# Substitutions in a minibinder against a phage minor head protein

The starting design was a minibinder of 76 residues, directed against a phage minor head protein from Escherichia coli.

Target sequence: ANGDAPGVVEQNIVNRMDVSRSYARSIAQTEITNTLREANRREVKEAQVTLGMDTIMLWQSALMKTTRVTHAARHGKYYTPEEIDEFYSEGANRRNCHCAQIPALVMDGKPVILEKTQERLDKQREAWQDTAHK

Starting binder sequence: SIEETRRKLKATFAQFILRQTDTRVIYAEGGEDYEEGYDKDIEELRNLAIRAYELAKSIGDKEAAEVLKRLVKRLQ

Predicted structure:
């Protein structure tokens, strides 16, 4: 991020993505949170390892009209750090990617997340797939 | 005991992870109430991280305390 106030980031998103202002504000808040994305991911990961906790990463796509189909398809799905590194090493996947990876717990081989949260993620991905890139 | 506190530490950090995921999903959807809800949710995340930091300090786990201290700073 470039340190702009949330309102300025929100307007830039609206201008570039042809989206509603309410949705653009949500993306701008995600972008502000993602200013810490790389450092936060590293420090949360370090804490998880230090505490002896199993982890996996939840993929959260920006779901913009310009989001690549292969990136949007990952929204709400889980990947190991190794799988993420491999994805970003292929082709131009890292270039201009606005997606985030959020640490999530693993218990008994399964992610631990609120059911309502998973439902929201799945609905967001499906809505994008049905409309944004057709 | 140290073992009991370490269990509390892990549980507290697990709560942090669950709440951070939920917060990111909620505020990615957006809404007109973002100012009131967002700040409160970030404050709750920060409080959980502080609690985990203090638990790590109380058992002398310097490595965990240092990592958690950096996390707390990033939530300010």

Binder helix 1 made most of the contacts. Its Leu9, Lys10 and Phe13 gathered around target Leu51, while positions 14 to 25 ran past target residues that included Ala104, Leu105, Ile113 and Thr117. Binder helix 3 lay against the target helix bearing Glu43 and Glu46.

All structures and outcomes were computed, and none was measured by experiment. Each round made one substitution in the incumbent, the best binder design up to that point, and was compared with it.

## Round 1: K10L

Lys10, in helix 1, hydrogen-bonded to the backbone of target Leu51 and packed against target Met53. Relative to the incumbent, K10L made a far poorer predicted binder and was rejected. The variant could not be placed reliably on the target. Leucine has no side-chain donor, so losing the hydrogen bond may have contributed.

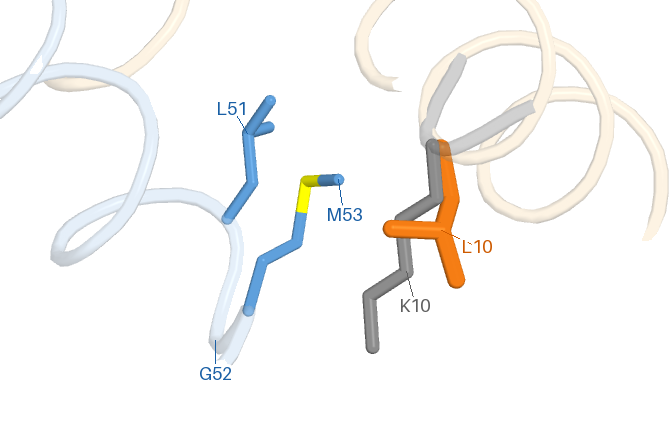
K10L overlaid on the earlier pose near target Leu51 and Met53, with the old side chain gray, the new one orange and target residues blue. In every panel, a dashed line is a polar contact in that particular model; a bond that most other predictions lack is treated as absent in the text.

## Round 2: L9R

Leu9, also in helix 1, rested against target Leu51. L9R was classed as strongly affinity-lowering in the predictions and was discarded. No dependable pose emerged, but a charged group plausibly suited this hydrophobic contact poorly.

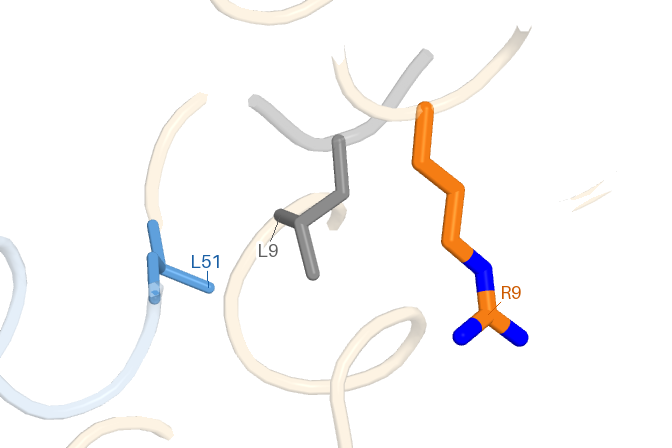
L9R overlaid on the earlier pose, beside target Leu51.

## Round 3: E32R

Glu32 lay in a binder loop without lasting target contact. Following E32R, predicted binding was essentially unaltered, and the incumbent stayed. Arginine likewise made no stable contact, which probably explains why charge reversal was tolerated.

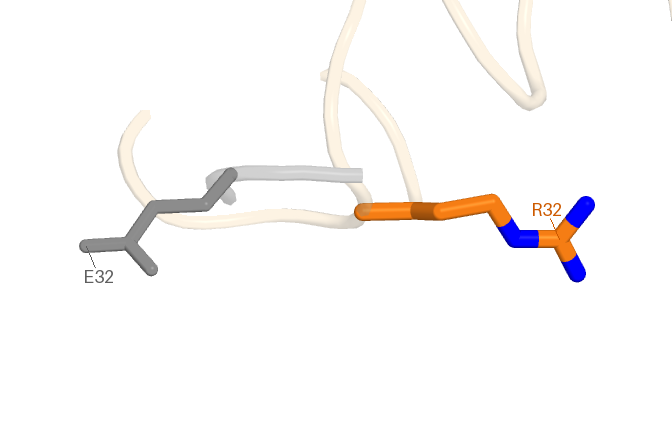
E32R, with the old binder overlaid on the new pose and no target residue near enough to draw.

## Round 4: T21Q

Thr21, in helix 1, packed against target Ile113. Our calculations indicated that T21Q favored complex formation, and it became the incumbent. Gln21 contacted target Leu58 and Ala104, while binder Leu18 gained contact with target Leu105 and binder Arg24 a hydrogen bond to target Gln60. The longer side chain probably reached surface that threonine could not.

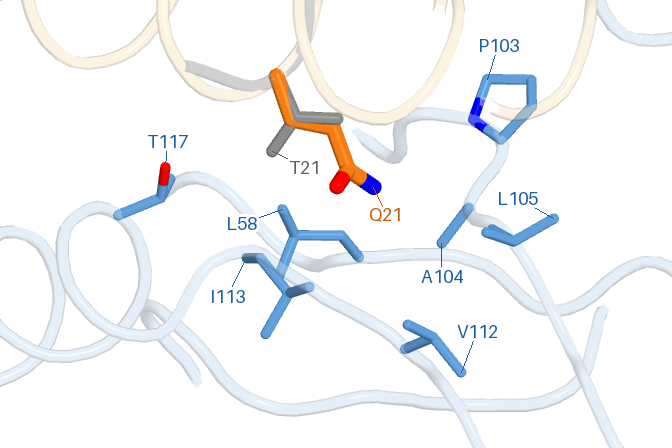
T21Q among target Leu58, Ala104 and Ile113.

## Round 5: L18E

Leu18, in helix 1, lay against target Leu105, Val112, Ile113 and Leu114. L18E produced a poorer modelled binder than the incumbent and was dropped. Glutamate kept these contacts except for Leu105. Placing a carboxylate on this hydrophobic patch likely cost hydration without supplying a charge partner.

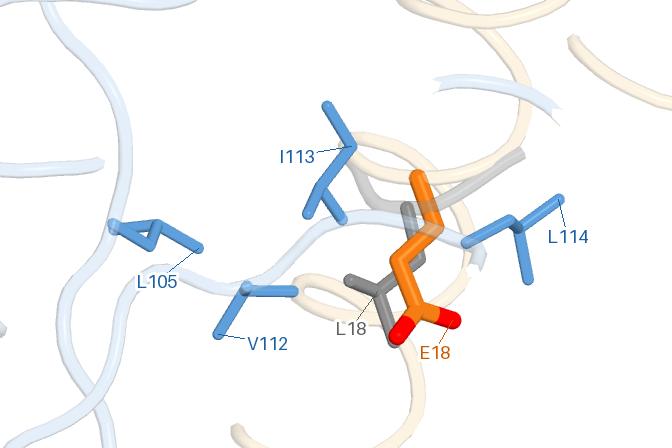
L18E beside target Leu105, Val112, Ile113 and Leu114.

## Round 6: Q21W

The recently introduced Gln21 contacted target Leu58 and Ala104. Q21W was computed to be affinity-lowering, so glutamine remained. Tryptophan left Ala104, touched target Leu58, Gln60, Ile102 and Ile113, and hydrogen-bonded to the backbone of target Pro103. Despite these contacts, the rigid ring may have fitted less well than a slender, flexible side chain.

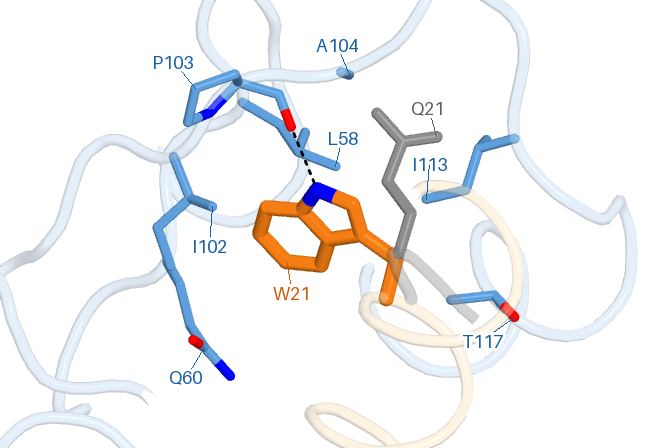
Q21W among target Leu58, Gln60, Ile102 and Pro103.

## Round 7: E29D

Glu29, in helix 1, had no persistent target contact in the incumbent. After E29D, expected binding was about the same, and the substitution was not kept. Asp29 formed a backbone hydrogen bond with target Gln29, and binder Asp22 gained a salt bridge to target Lys116, without evident net benefit.

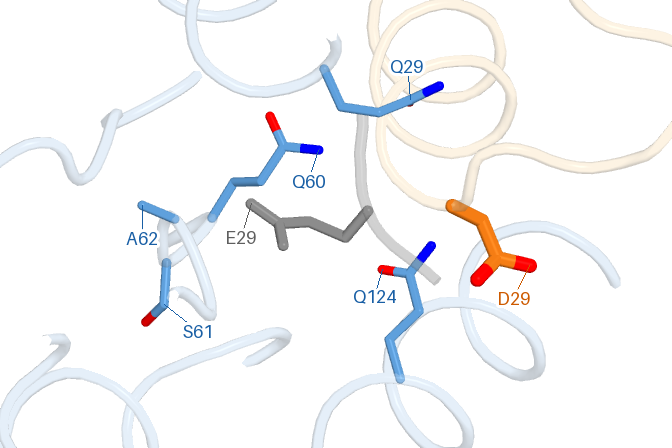
E29D near target Gln29, Gln60 and Gln124.

## Round 8: F16M

Phe16, in helix 1, packed against target Val44. The calculations indicated that F16M strongly disfavored complex formation, and it was rejected. The variant's placement was uncertain. Flexible methionine may have failed to replace the ring's broad surface, either against the target or within the binder.

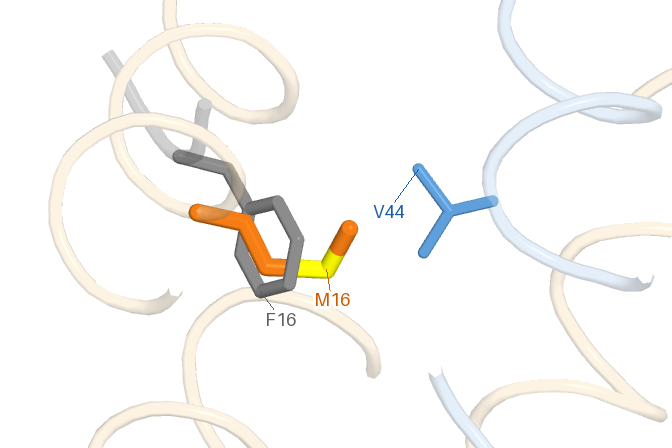
F16M beside target Val44.

## Round 9: E63D

Glu63, in helix 3, rested on target Thr50. E63D gave a predicted binder equivalent to the incumbent and was not adopted. The shorter aspartate only grazed Thr50, suggesting that this contact contributed little.

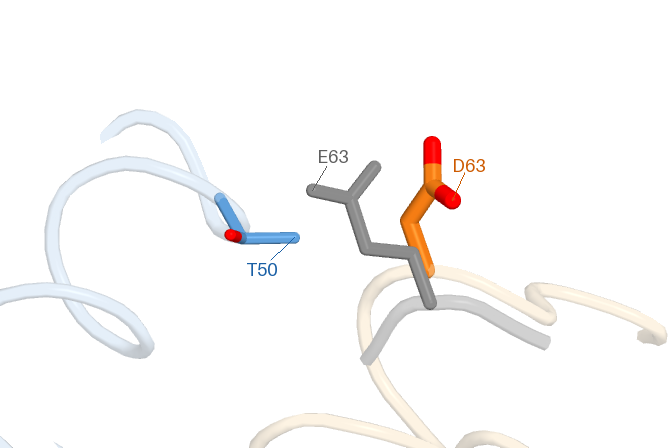
E63D beside target Thr50.

## Round 10: E63K

The same Glu63, against target Thr50, was next replaced by lysine. E63K was computed to be affinity-preserving, and the incumbent stood. Lysine maintained the Thr50 contact, so the sign of the charge appeared unimportant here.

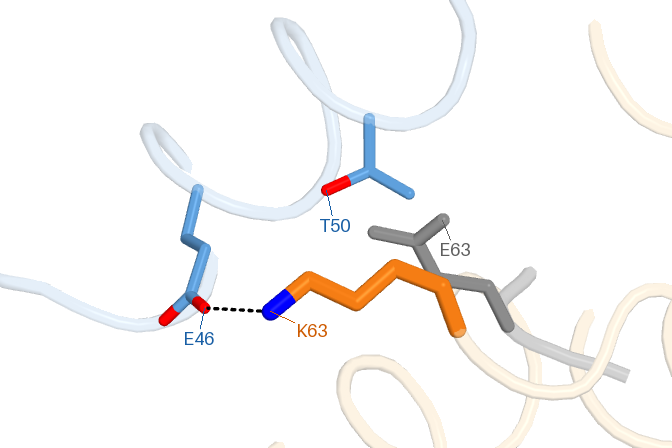
E63K near target Glu46 and Thr50.

## Round 11: E29V

Glu29, still without a regular target partner, was changed to valine. Following E29V, modelled binding was effectively unchanged, and glutamate was retained. Valine found no partner either, consistent with a peripheral position.

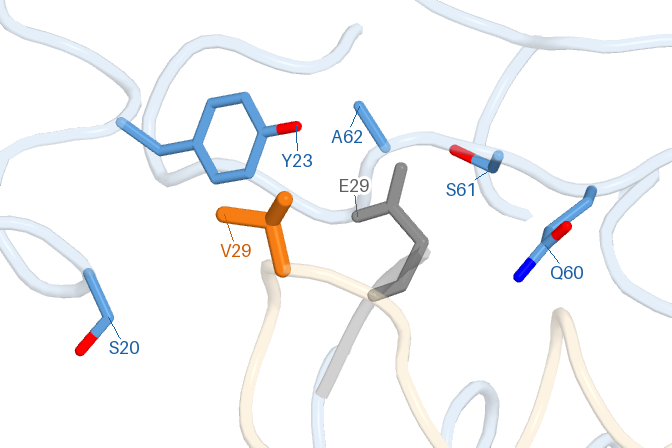
E29V near target Ser20, Tyr23 and Gln60.

## Round 12: R24Q

Arg24, in helix 1, hydrogen-bonded to target Gln60 and packed against target Ile102 and Arg37, close to the latter's positive charge. Our calculations showed R24Q favoring complex formation, and it joined T21Q in the incumbent. Gln24 contacted target Leu36 and Ile102, hydrogen-bonded to target Asn40 and made a backbone hydrogen bond with Gln60. A neutral amide probably relieved repulsion while still providing polar contacts.

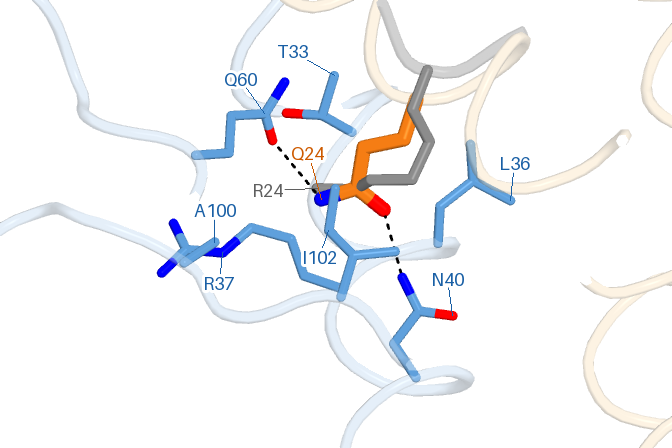
R24Q among target Leu36, Arg37, Asn40, Gln60 and Ile102.

## Round 13: E63S

Glu63 still lay against target Thr50. Relative to the incumbent, E63S yielded an equivalent predicted binder and was set aside. Serine scarcely reached Thr50, reinforcing the inference that neither length nor charge mattered much here.

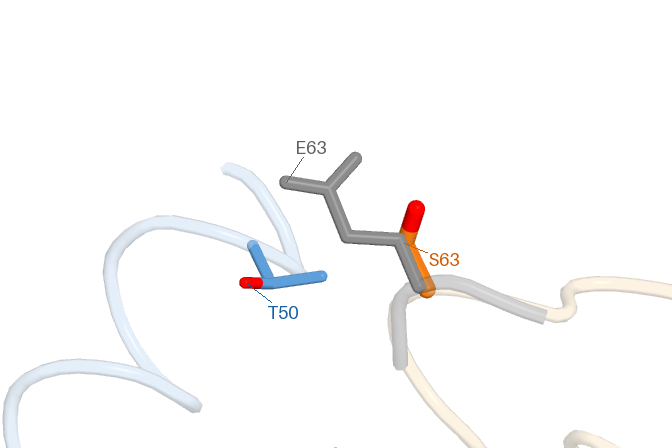
E63S beside target Thr50.

## Round 14: Q20Y

Gln20, in helix 1, hydrogen-bonded to target Asn40. Q20Y was predicted to preserve affinity and was not carried forward. Tyrosine packed against target Asn40, Arg41, Val44 and Ile102 and hydrogen-bonded to the Arg41 backbone. These gains may have been offset elsewhere, as binder Phe13 lost target Val44 and binder Lys10 lost its hydrogen bond to target Leu51.

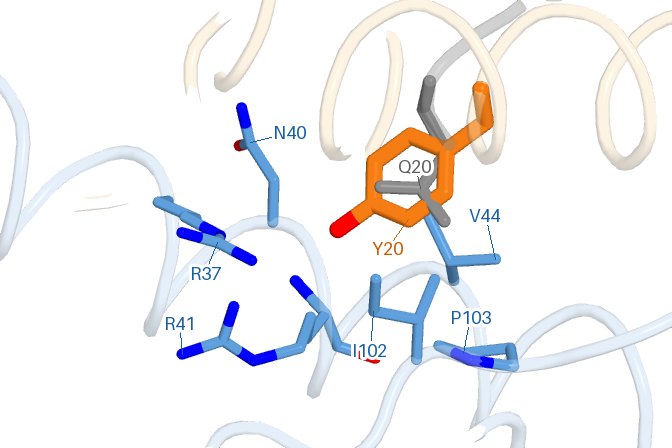
Q20Y among target Asn40, Arg41, Val44 and Ile102.

## Round 15: I17W

Ile17, in helix 1, contacted target Gln48, Ala104 and Leu105. With I17W, computed binding was reduced, so isoleucine stayed. Tryptophan reached target Val44, Thr55 and Pro103, but binder Ala14 and Leu18 lost target Leu105, and binder Lys10 lost its hydrogen bond. The bulky ring probably disturbed the seating of the helix.

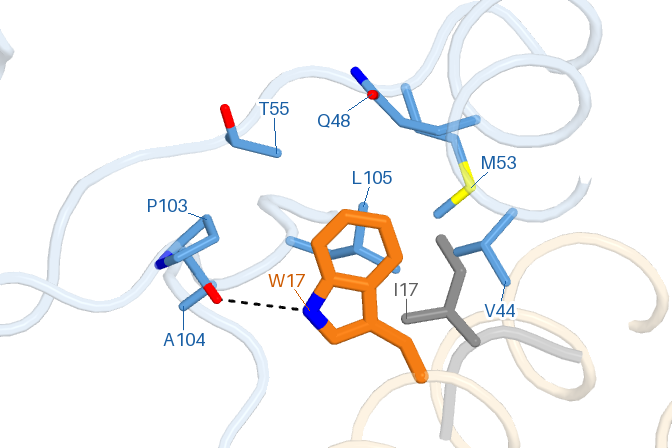
I17W among target Val44, Gln48, Thr55, Pro103 and Leu105.

## Round 16: R74K

Arg74, in helix 3, touched target Glu38 and Ala39, formed a salt bridge with target Glu43 and lay near the like-charged target Arg42. The calculations indicated that R74K was neutral toward complex formation, and arginine was kept. Lysine packed against Ala39 and Glu43 without the salt bridge. Its positive charge may have been sufficient near these acidic residues.

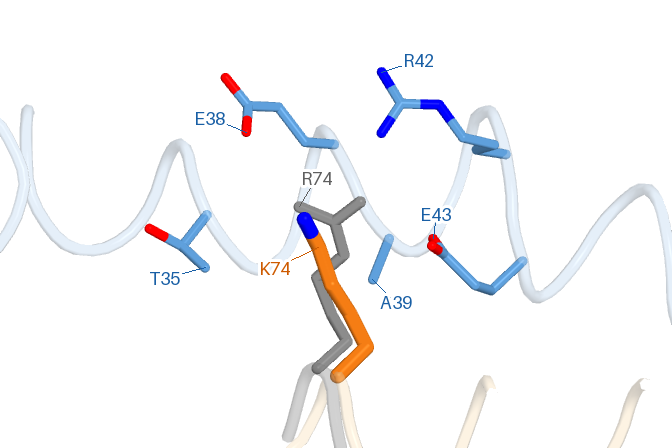
R74K near target Glu38, Ala39, Arg42 and Glu43.

## Round 17: V25E

Val25, in helix 1, packed against target Thr117, Arg120 and Leu121 and made a backbone hydrogen bond with target Gln124. V25E made a much poorer predicted binder than the incumbent and was rejected. Glutamate formed a salt bridge with Arg120 but lost Leu121 and Gln124, and binder Leu18 and Asp22 also lost contacts. The ion pair apparently could not replace compact hydrophobic packing.

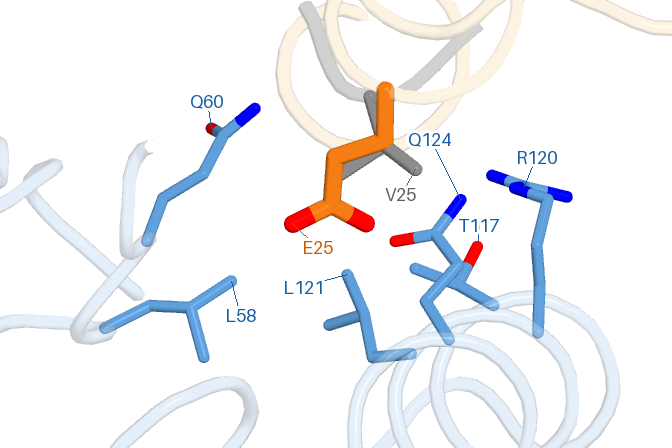
V25E among target Thr117, Arg120, Leu121 and Gln124.

## Round 18: E35Y

Glu35, in helix 2, had no sustained target contact. E35Y was computed to be affinity-enhancing and entered the incumbent. Tyrosine only brushed target Gln29, while binder Gln20 gained contact with target Pro103 and binder Asp22 with target Lys116. Its own contacts did not explain the gain, which may have been indirect.

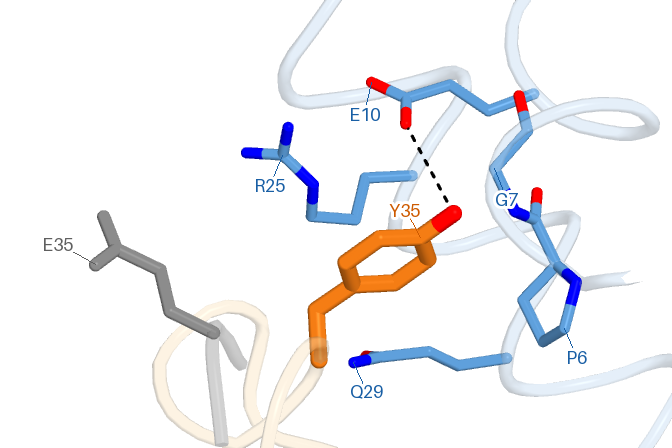
E35Y near target Pro6, Glu10 and Gln29, with the old binder overlaid on the new pose.

## Round 19: R74Y

Arg74 now packed against target Thr35 and Ala39 and formed salt bridges with target Glu38 and Glu43. Following R74Y, predicted binding was sharply reduced, and the incumbent stood. Tyrosine kept the packing but neither salt bridge. Since lysine had been tolerated without a salt bridge, the loss of positive charge or flexibility was a likelier cause than any particular bond.

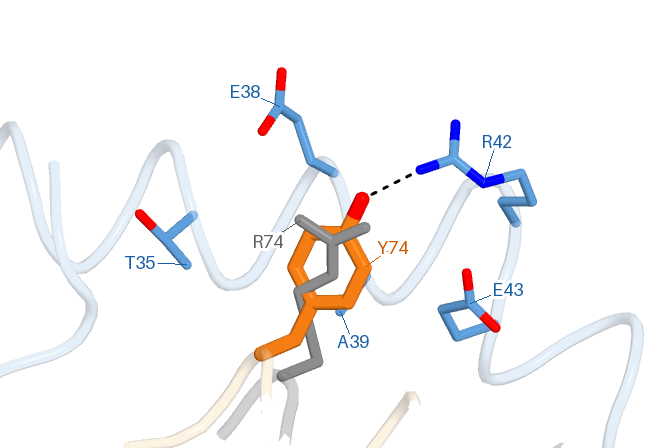
R74Y near target Thr35, Glu38, Ala39 and Glu43.

## The T21Q/R24Q/E35Y design

The best design overall carried T21Q/R24Q/E35Y. It was predicted to bind far better than the starting design, with a confidently modelled interface.

Final binder sequence: SIEETRRKLKATFAQFILRQQDTQVIYAEGGEDYYEGYDKDIEELRNLAIRAYELAKSIGDKEAAEVLKRLVKRLQ

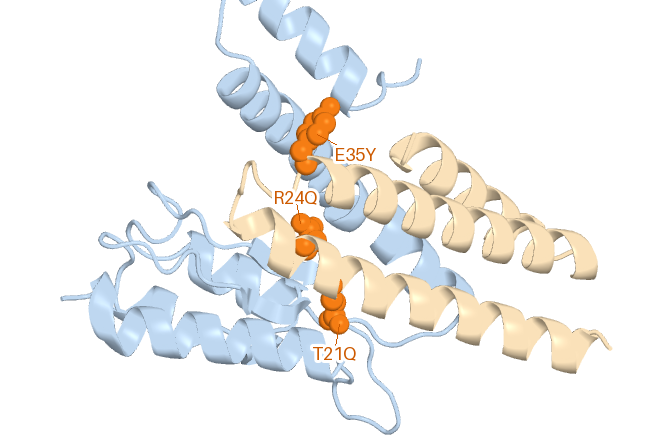
The final complex, with the target pale blue, the binder pale orange and the side chains that differ from the start as orange spheres.

## What the predictions favored

The predictions favored hydrophobic side chains along binder helix 1: Leu9 at target Leu51, Phe16 at target Val44, Ile17 and Leu18 around target Leu105, and Val25 at target Leu121. Binder Phe13 also packed centrally but was never varied. Lysine was preferred to leucine at binder position 10, where it hydrogen-bonded to the target backbone.

Neutral glutamines were favored at binder position 21, near target Ala104, and position 24, near target Arg37. Binder position 74 suited a flexible, positive side chain facing target Glu38 and Glu43. Tyrosine was preferred to glutamate at binder position 35 for unclear reasons, while positions 20, 29, 32 and 63 tolerated the substitutions tried.

The calculations argued against charged residues at binder positions 9, 18 and 25, tryptophan at 17 or 21, methionine at 16, tyrosine at 74 and a positive charge beside target Arg37. Additional contacts were not favored in themselves, particularly when they came at the expense of existing packing along helix 1.